The target, methylated-DNA--protein-cysteine methyltransferase: MYYSTNYSSPLGEMIIVSDGEAVCGLWFYGQKHFKENIGKTIQKDDLAIFKKVTKFLDDYFNALNPEIDFKLKPKGSEFRLKVWRILCKIPYGETLTYGEIAGKISKTMSAQAVGGAVGHNPISILIPCHRVLGANGKLTGYAAGIDKKIELLKLEKNRL

The starting design, a 64-residue minibinder: MSREEREREARKREASGVYAELRRKFADVEPGEESEEADDAFDAVASAMVKLYSPEELERIDNQ

The two are predicted to dock like this:
Amino acid sequence: MYYSTNYSSPLGEMIIVSDGEAVCGLWFYGQKHFKENIGKTIQKDDLAIFKKVTKFLDDYFNALNPEIDFKLKPKGSEFRLKVWRILCKIPYGETLTYGEIAGKISKTMSAQAVGGAVGHNPISILIPCHRVLGANGKLTGYAAGIDKKIELLKLEKNRL
Amino acid sequence: MSREEREREARKREASGVYAELRRKFADVEPGEESEEADDAFDAVASAMVKLYSPEELERIDNQ
């Protein structure tokens, strides 16, 4: 069973989804792939995990680089899961290119295949797909829109 | 080489061939650009390739 709660971020409304033990989704309303692979959700705002995620998001949007003290359980293919694990290791304020991520999987992995996986990330911010750039620092796609990607990157570079 | 090893290697060759075709077909799609067709096709083949490598093979690749 999936539960949900809403979160009002400075960049727009978001939904948090959990199975009661782990975060299974975090999306901006209106983004591509919204609630992909998630069936029905029951709104239940008082779950302990939602309080932890909300606290994390409050601190994150205040430019504090908080620690994740809860589990993530994204759903996806074995390939997509491998990509998302690599994304989770990109430090706050840093970036990798799609090609660099591809190279961490194998010498023959294409940046295009990685790009698809990055775009299907079900847990925005917590799996930091906004930290992935195209070659030569090019800003390319973000499922919630390039404007939000820019703002997330600015936030991480302008912490005080 | 055992029959199981030959079958596994044949599946690896097939996946690599399909993958090369996809790279040519979608050569003009930049990484991170929206293309549902490319996303689905690459995910299917890349997932097959990841399953075909043993955990030990994947670990050796990652350490190179």
């Amino acid at each position: 069973m999936y539960y949900s709660t809403n979160y009002s971020s400075p960049l727009g409304e978001m939904i948090i989804v959990s199975d009661g033990e782990a975060v299974c989704g975090l999306w901006f309303y209106g983004q591509k792939h919204f609630k992909e692979n998630i069936g029905k959700t029951i709104q239940k705002d008082d779950l302990a995990i939602f309080k932890k995620v909300t606290k994390f998001l409050d601190d994150y949007f205040n430019a504090l680089n908080p620690e994740i003290d809860f589990k993530l359980k994204p759903k996806g293919s074995e390939f997509r899961l491998k990509v998302w694990r690599i994304l989770c290791k990109i430090p706050y304020g840093e970036t990798l290119t799609y090609g660099e991520i591809a190279g961490k999987i194998s010498k023959t992995m294409s940046a295009q295949a990685v790009g698809g996986a990055v775009g299907h990330n079900p847990i925005s911010i917590l799996i930091p797909c906004h930290r992935v750039l195209g070659a030569n620092g090019k800003l390319t796609g973000y499922a919630a829109g390039i404007d939000k990607k820019i703002e997330l990157l600015k936030l991480e570079k302008n912490r005080l | 080489m055992s029959r199981e090893e030959r079958e596994r290697e044949a599946r690896k060759r097939e996946a690599s061939g399909v993958y090369a075709e996809l790279r040519r077909k979608f050569a003009d799609v930049e990484p991170g650009e929206e293309s549902e067709e490319a996303d689905d096709a690459f995910d299917a083949v890349a997932s097959a390739m990841v399953k075909l490598y043993s955990p030990e093979e994947l670990e050796r690749i990652d350490n190179q």

The site spans two neighboring stretches of the target, one around S77 to R80 and the other from M109 to H120. The binder's second helix lies across both, with F42, A46 and V50 providing packing and D39, D43 and S47 making polar contacts. Its first helix meets target M109 and S110, and the loop between those helices reaches target Y98, Q112 and T140. All structures and outcomes here are computed rather than measured, with a model scoring each interface. Each mutant is compared with its parent, the best design so far.

The first mutant, E36Y with D43L, has lower predicted affinity. In the parent, D43 forms a salt bridge with target R80 and a hydrogen bond with target S77, while E36 only grazes the surface. Leucine can make neither bond, a plausible cause, although the model cannot place this mutant with confidence.

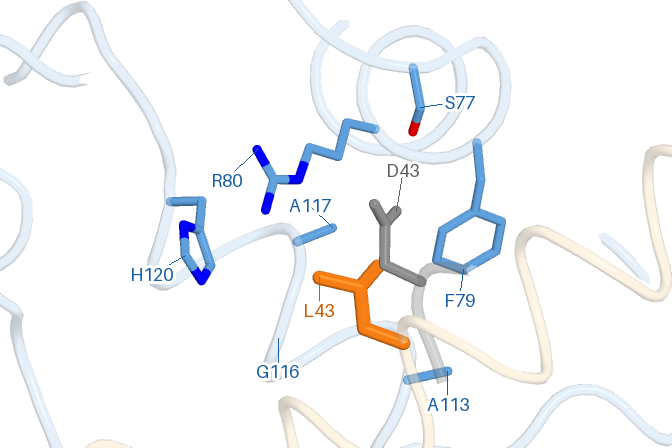
D43L, with the old side chain in gray, the new one in orange, and target residues including S77 and R80 in blue. These views use one predicted model apiece and draw its polar contacts as dashes; a bond that most other predictions lack is treated as absent in the text.

Changing the loop with E30Q and G32R leaves predicted affinity about level. Arginine lies against target Y98, G115 and G119 and hydrogen-bonds to the backbone of G141, where glycine made little contact. Position 30 loses a faint touch on target K138, and binder E36 replaces D39 as the partner of target H120. The added contacts bring no net gain, so the parent stays.

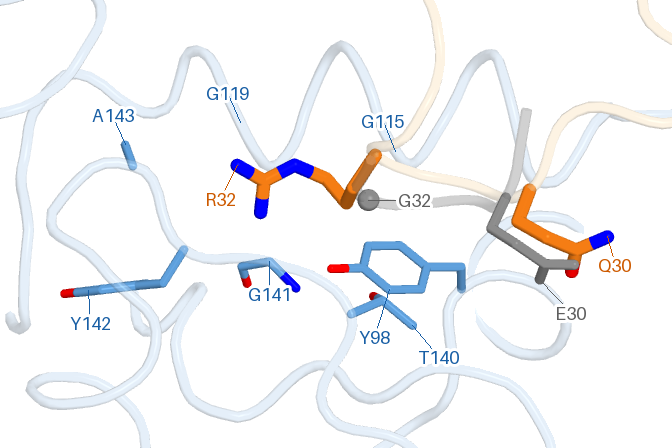
G32R and E30Q, with target Y98, G115, G119 and G141.

D39L with K51R is inferior by the score. Binder D39 normally rests on target G116 and hydrogen-bonds to H120, while K51, farther along the second helix, leans on target E78. No reliable pose emerges, but leucine's inability to bond with the histidine may contribute.

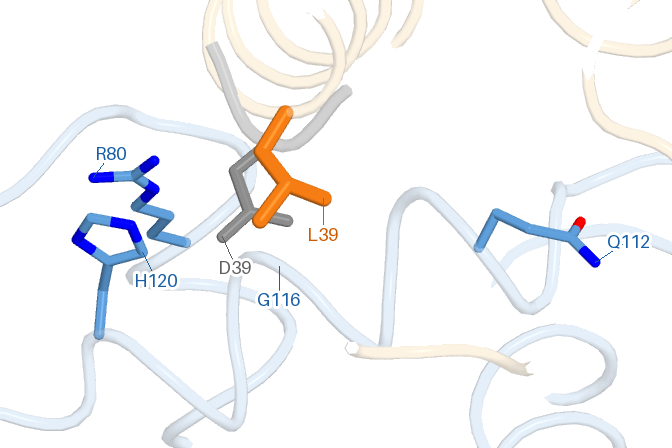
D39L beside target G116 and H120.

Together, P31M and D62Y are predicted to destabilize the complex. P31 nestles against target Y98, A111 and Q112, with its backbone bonded to T140, whereas D62, in the third helix, has no lasting contact. The mutant's placement is uncertain. Proline restricts the backbone, so replacing it may loosen a loop shaped for this surface.

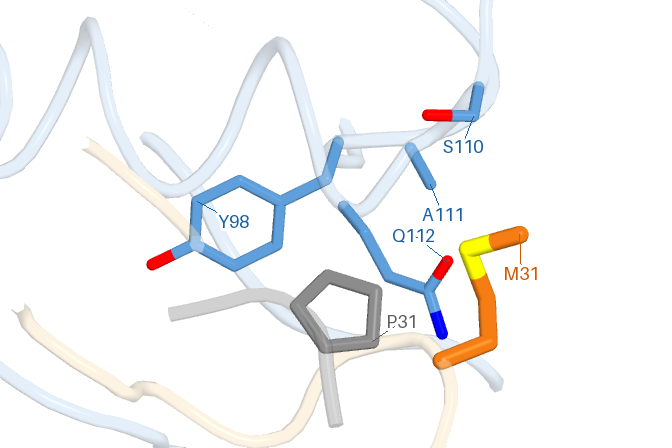
P31M laid onto the parent's pose, near target Y98, A111 and Q112.

With D43W and S47Y, predicted affinity is far lower. Both original residues hydrogen-bond to target S77, and D43 also pairs with target R80. Two bulky aromatics probably crowd this polar patch as well as removing the charge pair, though there is no dependable structure to confirm it.

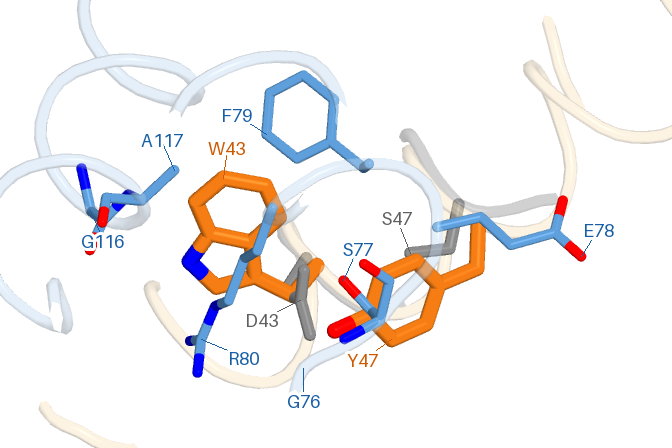
D43W and S47Y on the parent's pose, with target S77, E78, F79 and R80.

P31F plus G32T makes the design less likely to bind, by the model. The proline that fits against target Y98 is gone again, along with a glycine that can adopt backbone angles difficult for threonine. Altered loop geometry is a reasonable guess, but the new contacts are unresolved.

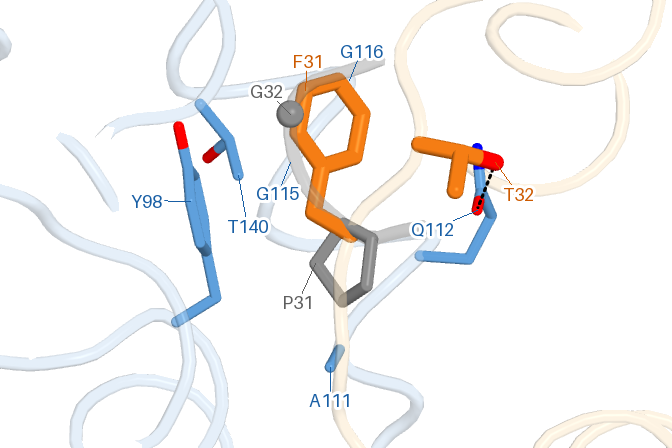
P31F and G32T near target Y98, A111, Q112 and T140.

The mutant carrying E36L and K51R roughly ties with the parent by the score and is not kept. Leucine brushes target H33 and H120 as lightly as glutamate does, and arginine adds a salt bridge to target E78 without evident benefit. Since K51R is tolerated here, D39L becomes the likelier culprit in their earlier pairing.

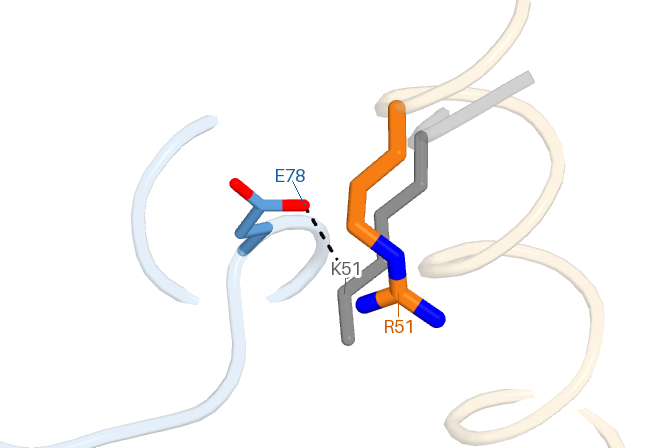
K51R next to target E78.

Combining D39L with D43N lowers predicted affinity. The aspartates facing target H120 and R80 both disappear, and the model finds no convincing pose. Asparagine keeps aspartate's size and can still hydrogen-bond, so charge may matter at position 43, but D39L could also account for the decline.

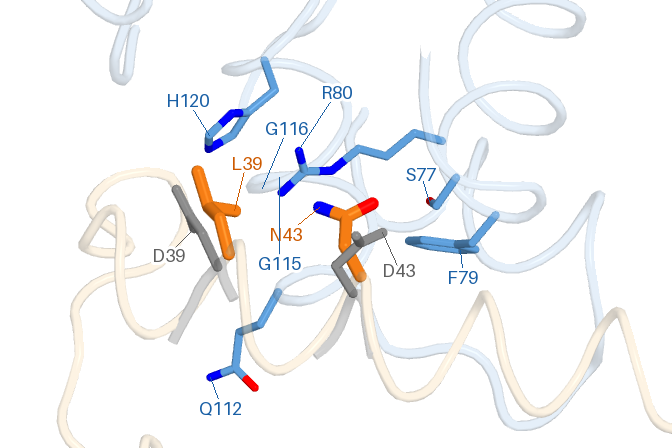
D43N and D39L on the parent's pose, with target S77, R80, G116 and H120.

V29T and G32M have little net effect on the predicted stability of the complex. Position 29 bonds to target Q112 through its backbone, which threonine preserves. Methionine spreads over target Y98, G115, G119, G141 and Y142, and binder E30 gains a salt bridge to target K138. However, P31 loses its bond to target T140 and D39 lets go of target H120, so gains and losses may cancel. The parent is retained.

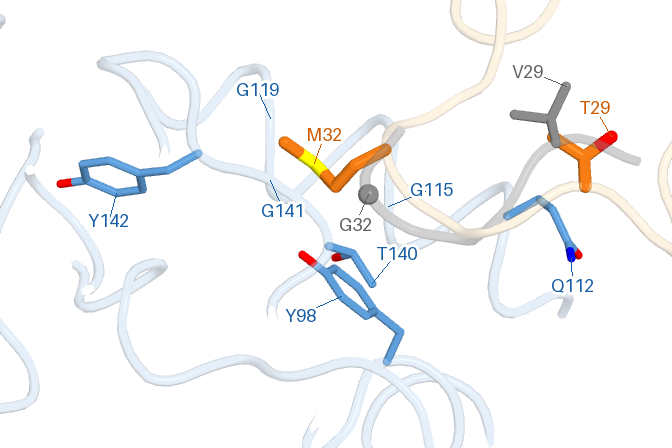
G32M and V29T, with target Y98, Q112, G141 and Y142.

D43K with K51R is far inferior by the score. Lysine puts a positive charge where aspartate paired with target R80. The pose is unreliable, but repulsion is a natural inference, especially as K51R is tolerated in another pairing.

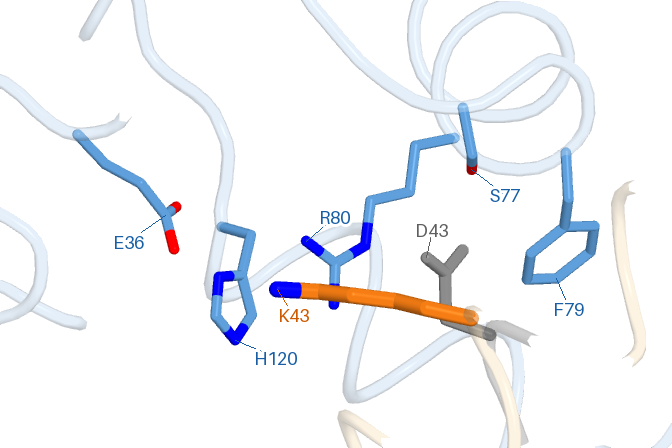
D43K laid onto the parent's pose, near target S77, F79 and R80.

Pairing E36K with D43L is predicted to destabilize the complex. As in the first mutant, leucine cannot supply the bonds to target S77 and R80, and no clear pose results. The same outcome with a different residue at the peripheral position 36 points toward the shared D43L.

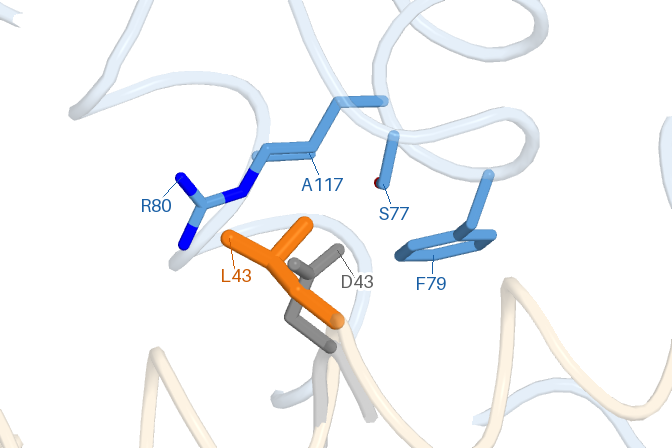
D43L on the parent's pose, with target S77, F79, R80 and A117.

For E36N with S47I, the model finds binding less likely. Isoleucine replaces the hydroxyl that bonds to target S77 with a branched hydrocarbon. Its contacts cannot be read reliably, but like tyrosine before it, it may be too bulky for this polar spot.

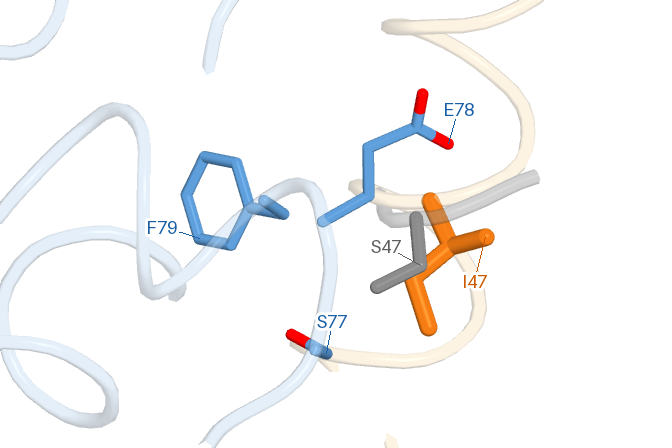
S47I beside target S77, E78 and F79.

With S47D and L58D, predicted affinity is far higher. D47 sits against target S77 and hydrogen-bonds to the backbone of E78 and F79. These residues begin a target helix, where free backbone NH groups welcome a small, negatively charged side chain. In the binder's third helix, D58 forms a salt bridge with target K82 where leucine had no steady partner, although it also comes close to the like charge of target E78.

Elsewhere, binder Y53 now meets target I105, and binder R60 bonds to the backbone of target K104 and I105. Either change could drive the gain, and both are carried forward in the new parent.

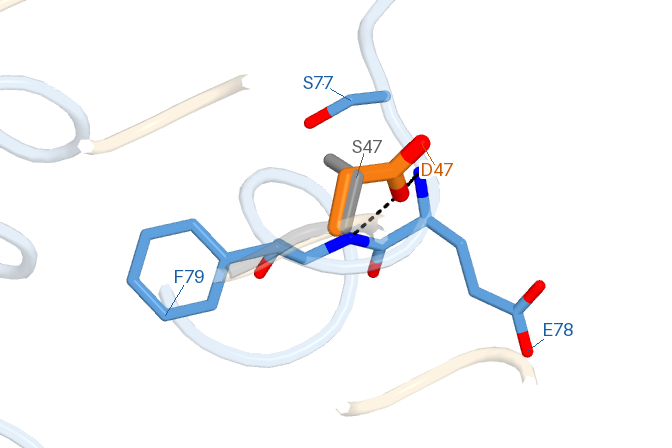
S47D beside target S77, E78 and F79.

Against this parent, Y19R with K51R is inferior by the score. Y19, in the first helix, covers target M109, S110 and A113 and bonds to the S110 backbone. Arginine trades all that for a hydrogen bond to target T108. R51 again pairs with target E78, but the binder shifts and the new Y53 and R60 contacts vanish. Lost nonpolar packing on target M109 may be responsible.

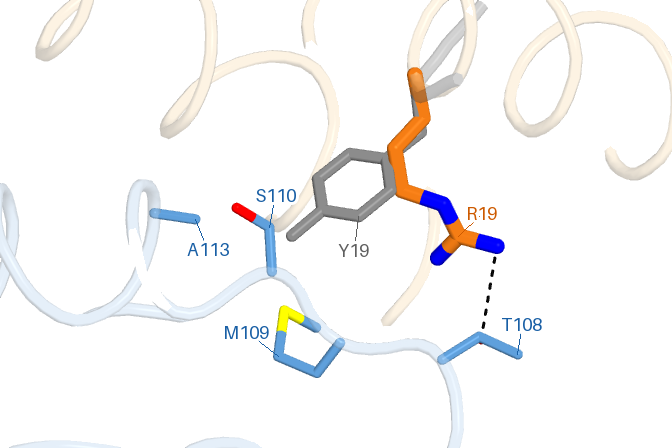
Y19R with target T108, M109, S110 and A113.

F42Y and R60I together lower predicted affinity. Tyrosine keeps phenylalanine's contacts with target Q112 and A113. Isoleucine, however, gives up arginine's bonds to the target backbone at K104 and I105 and only skims K82. Binder Y53, I61 and D62 also lose their respective contacts with target I105, K82 and R85. This suggests that R60I loosens the third helix, though a cost from F42Y cannot be excluded.

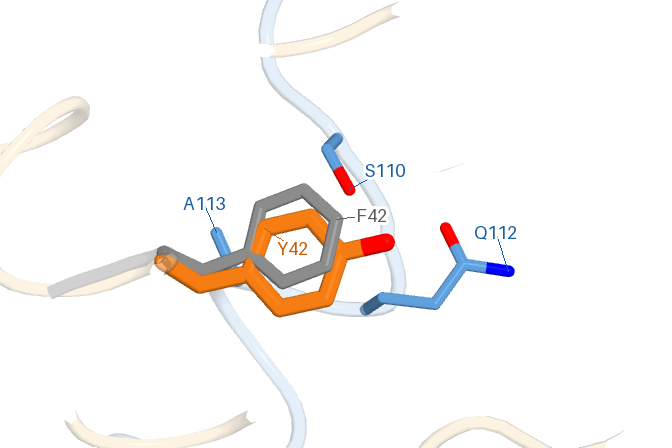
F42Y near target S110, Q112 and A113.

S16D with Y19L is predicted to stabilize the complex. Serine had no consistent partner, whereas D16 touches and hydrogen-bonds to target T108. Leucine gives up tyrosine's contacts with target S110 and A113 but stays on M109. Unlike Y19R, this pair reaches T108 while preserving nonpolar packing, which may explain the difference. The two changes cannot be credited separately, and this mutant becomes the parent.

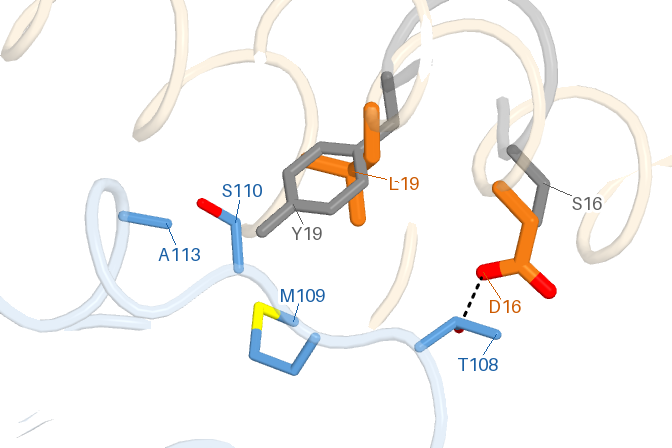
Y19L and S16D with target T108, M109, S110 and A113.

The mutant with R24V and M49W is less likely to bind, by the model. Position 24 makes no steady contact either way. M49 lightly touches target M109, while tryptophan rests on target S106. Binder Y53 gains a bond to the backbone of target I105, but R60 loses its bonds to K104 and I105, so the large ring may disturb that edge of the interface.

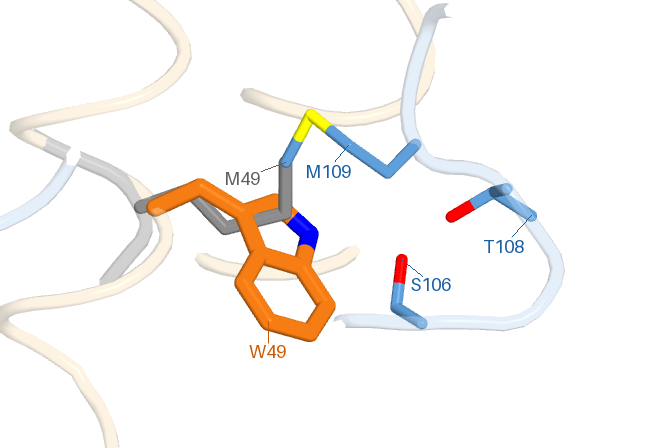
M49W near target S106, T108 and M109.

The best design overall carries S16D, Y19L, S47D and L58D, and is far superior to the start by the score, with a confidently predicted interface: MSREEREREARKREADGVLAELRRKFADVEPGEESEEADDAFDAVADAMVKLYSPEEDERIDNQ

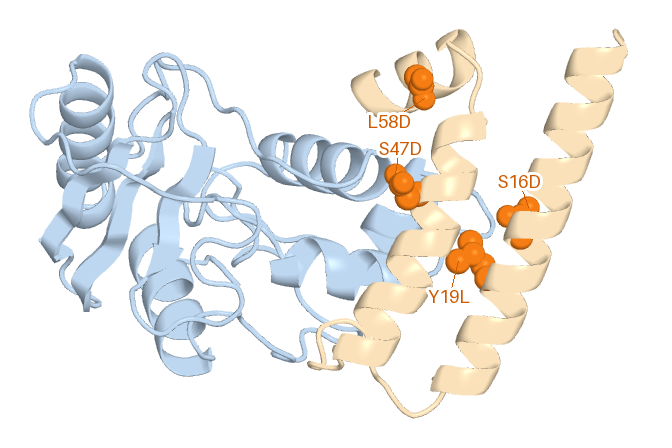
The final complex, with the target in pale blue, the binder in pale orange, and the side chains changed by S16D, Y19L, S47D and L58D as orange spheres.

For this target, the predictions favor a second helix lined with short acidic side chains: D39 for target H120, D43 for target S77 and R80, and D47 for the backbone at target E78 and F79. Beside them, binder F42, A46 and V50 supply nonpolar packing. The first helix does best with a hydrogen-bonding residue at 16 for target T108 and a hydrophobic one at 19 for target M109. Proline is favored at 31 in the loop, and the third helix appears to benefit from an acid at 58 for target K82 and an arginine at 60 for the backbone of target K104 and I105.

Because the changes come in pairs, these preferences remain inferences. The predictions argue against removing the acids at binder positions 39 and 43, especially for a positive charge at 43, and against bulky residues at 43, 47 and perhaps 49. Extra contacts from positions 32 and 51 are tolerated but bring no clear gain in predicted affinity.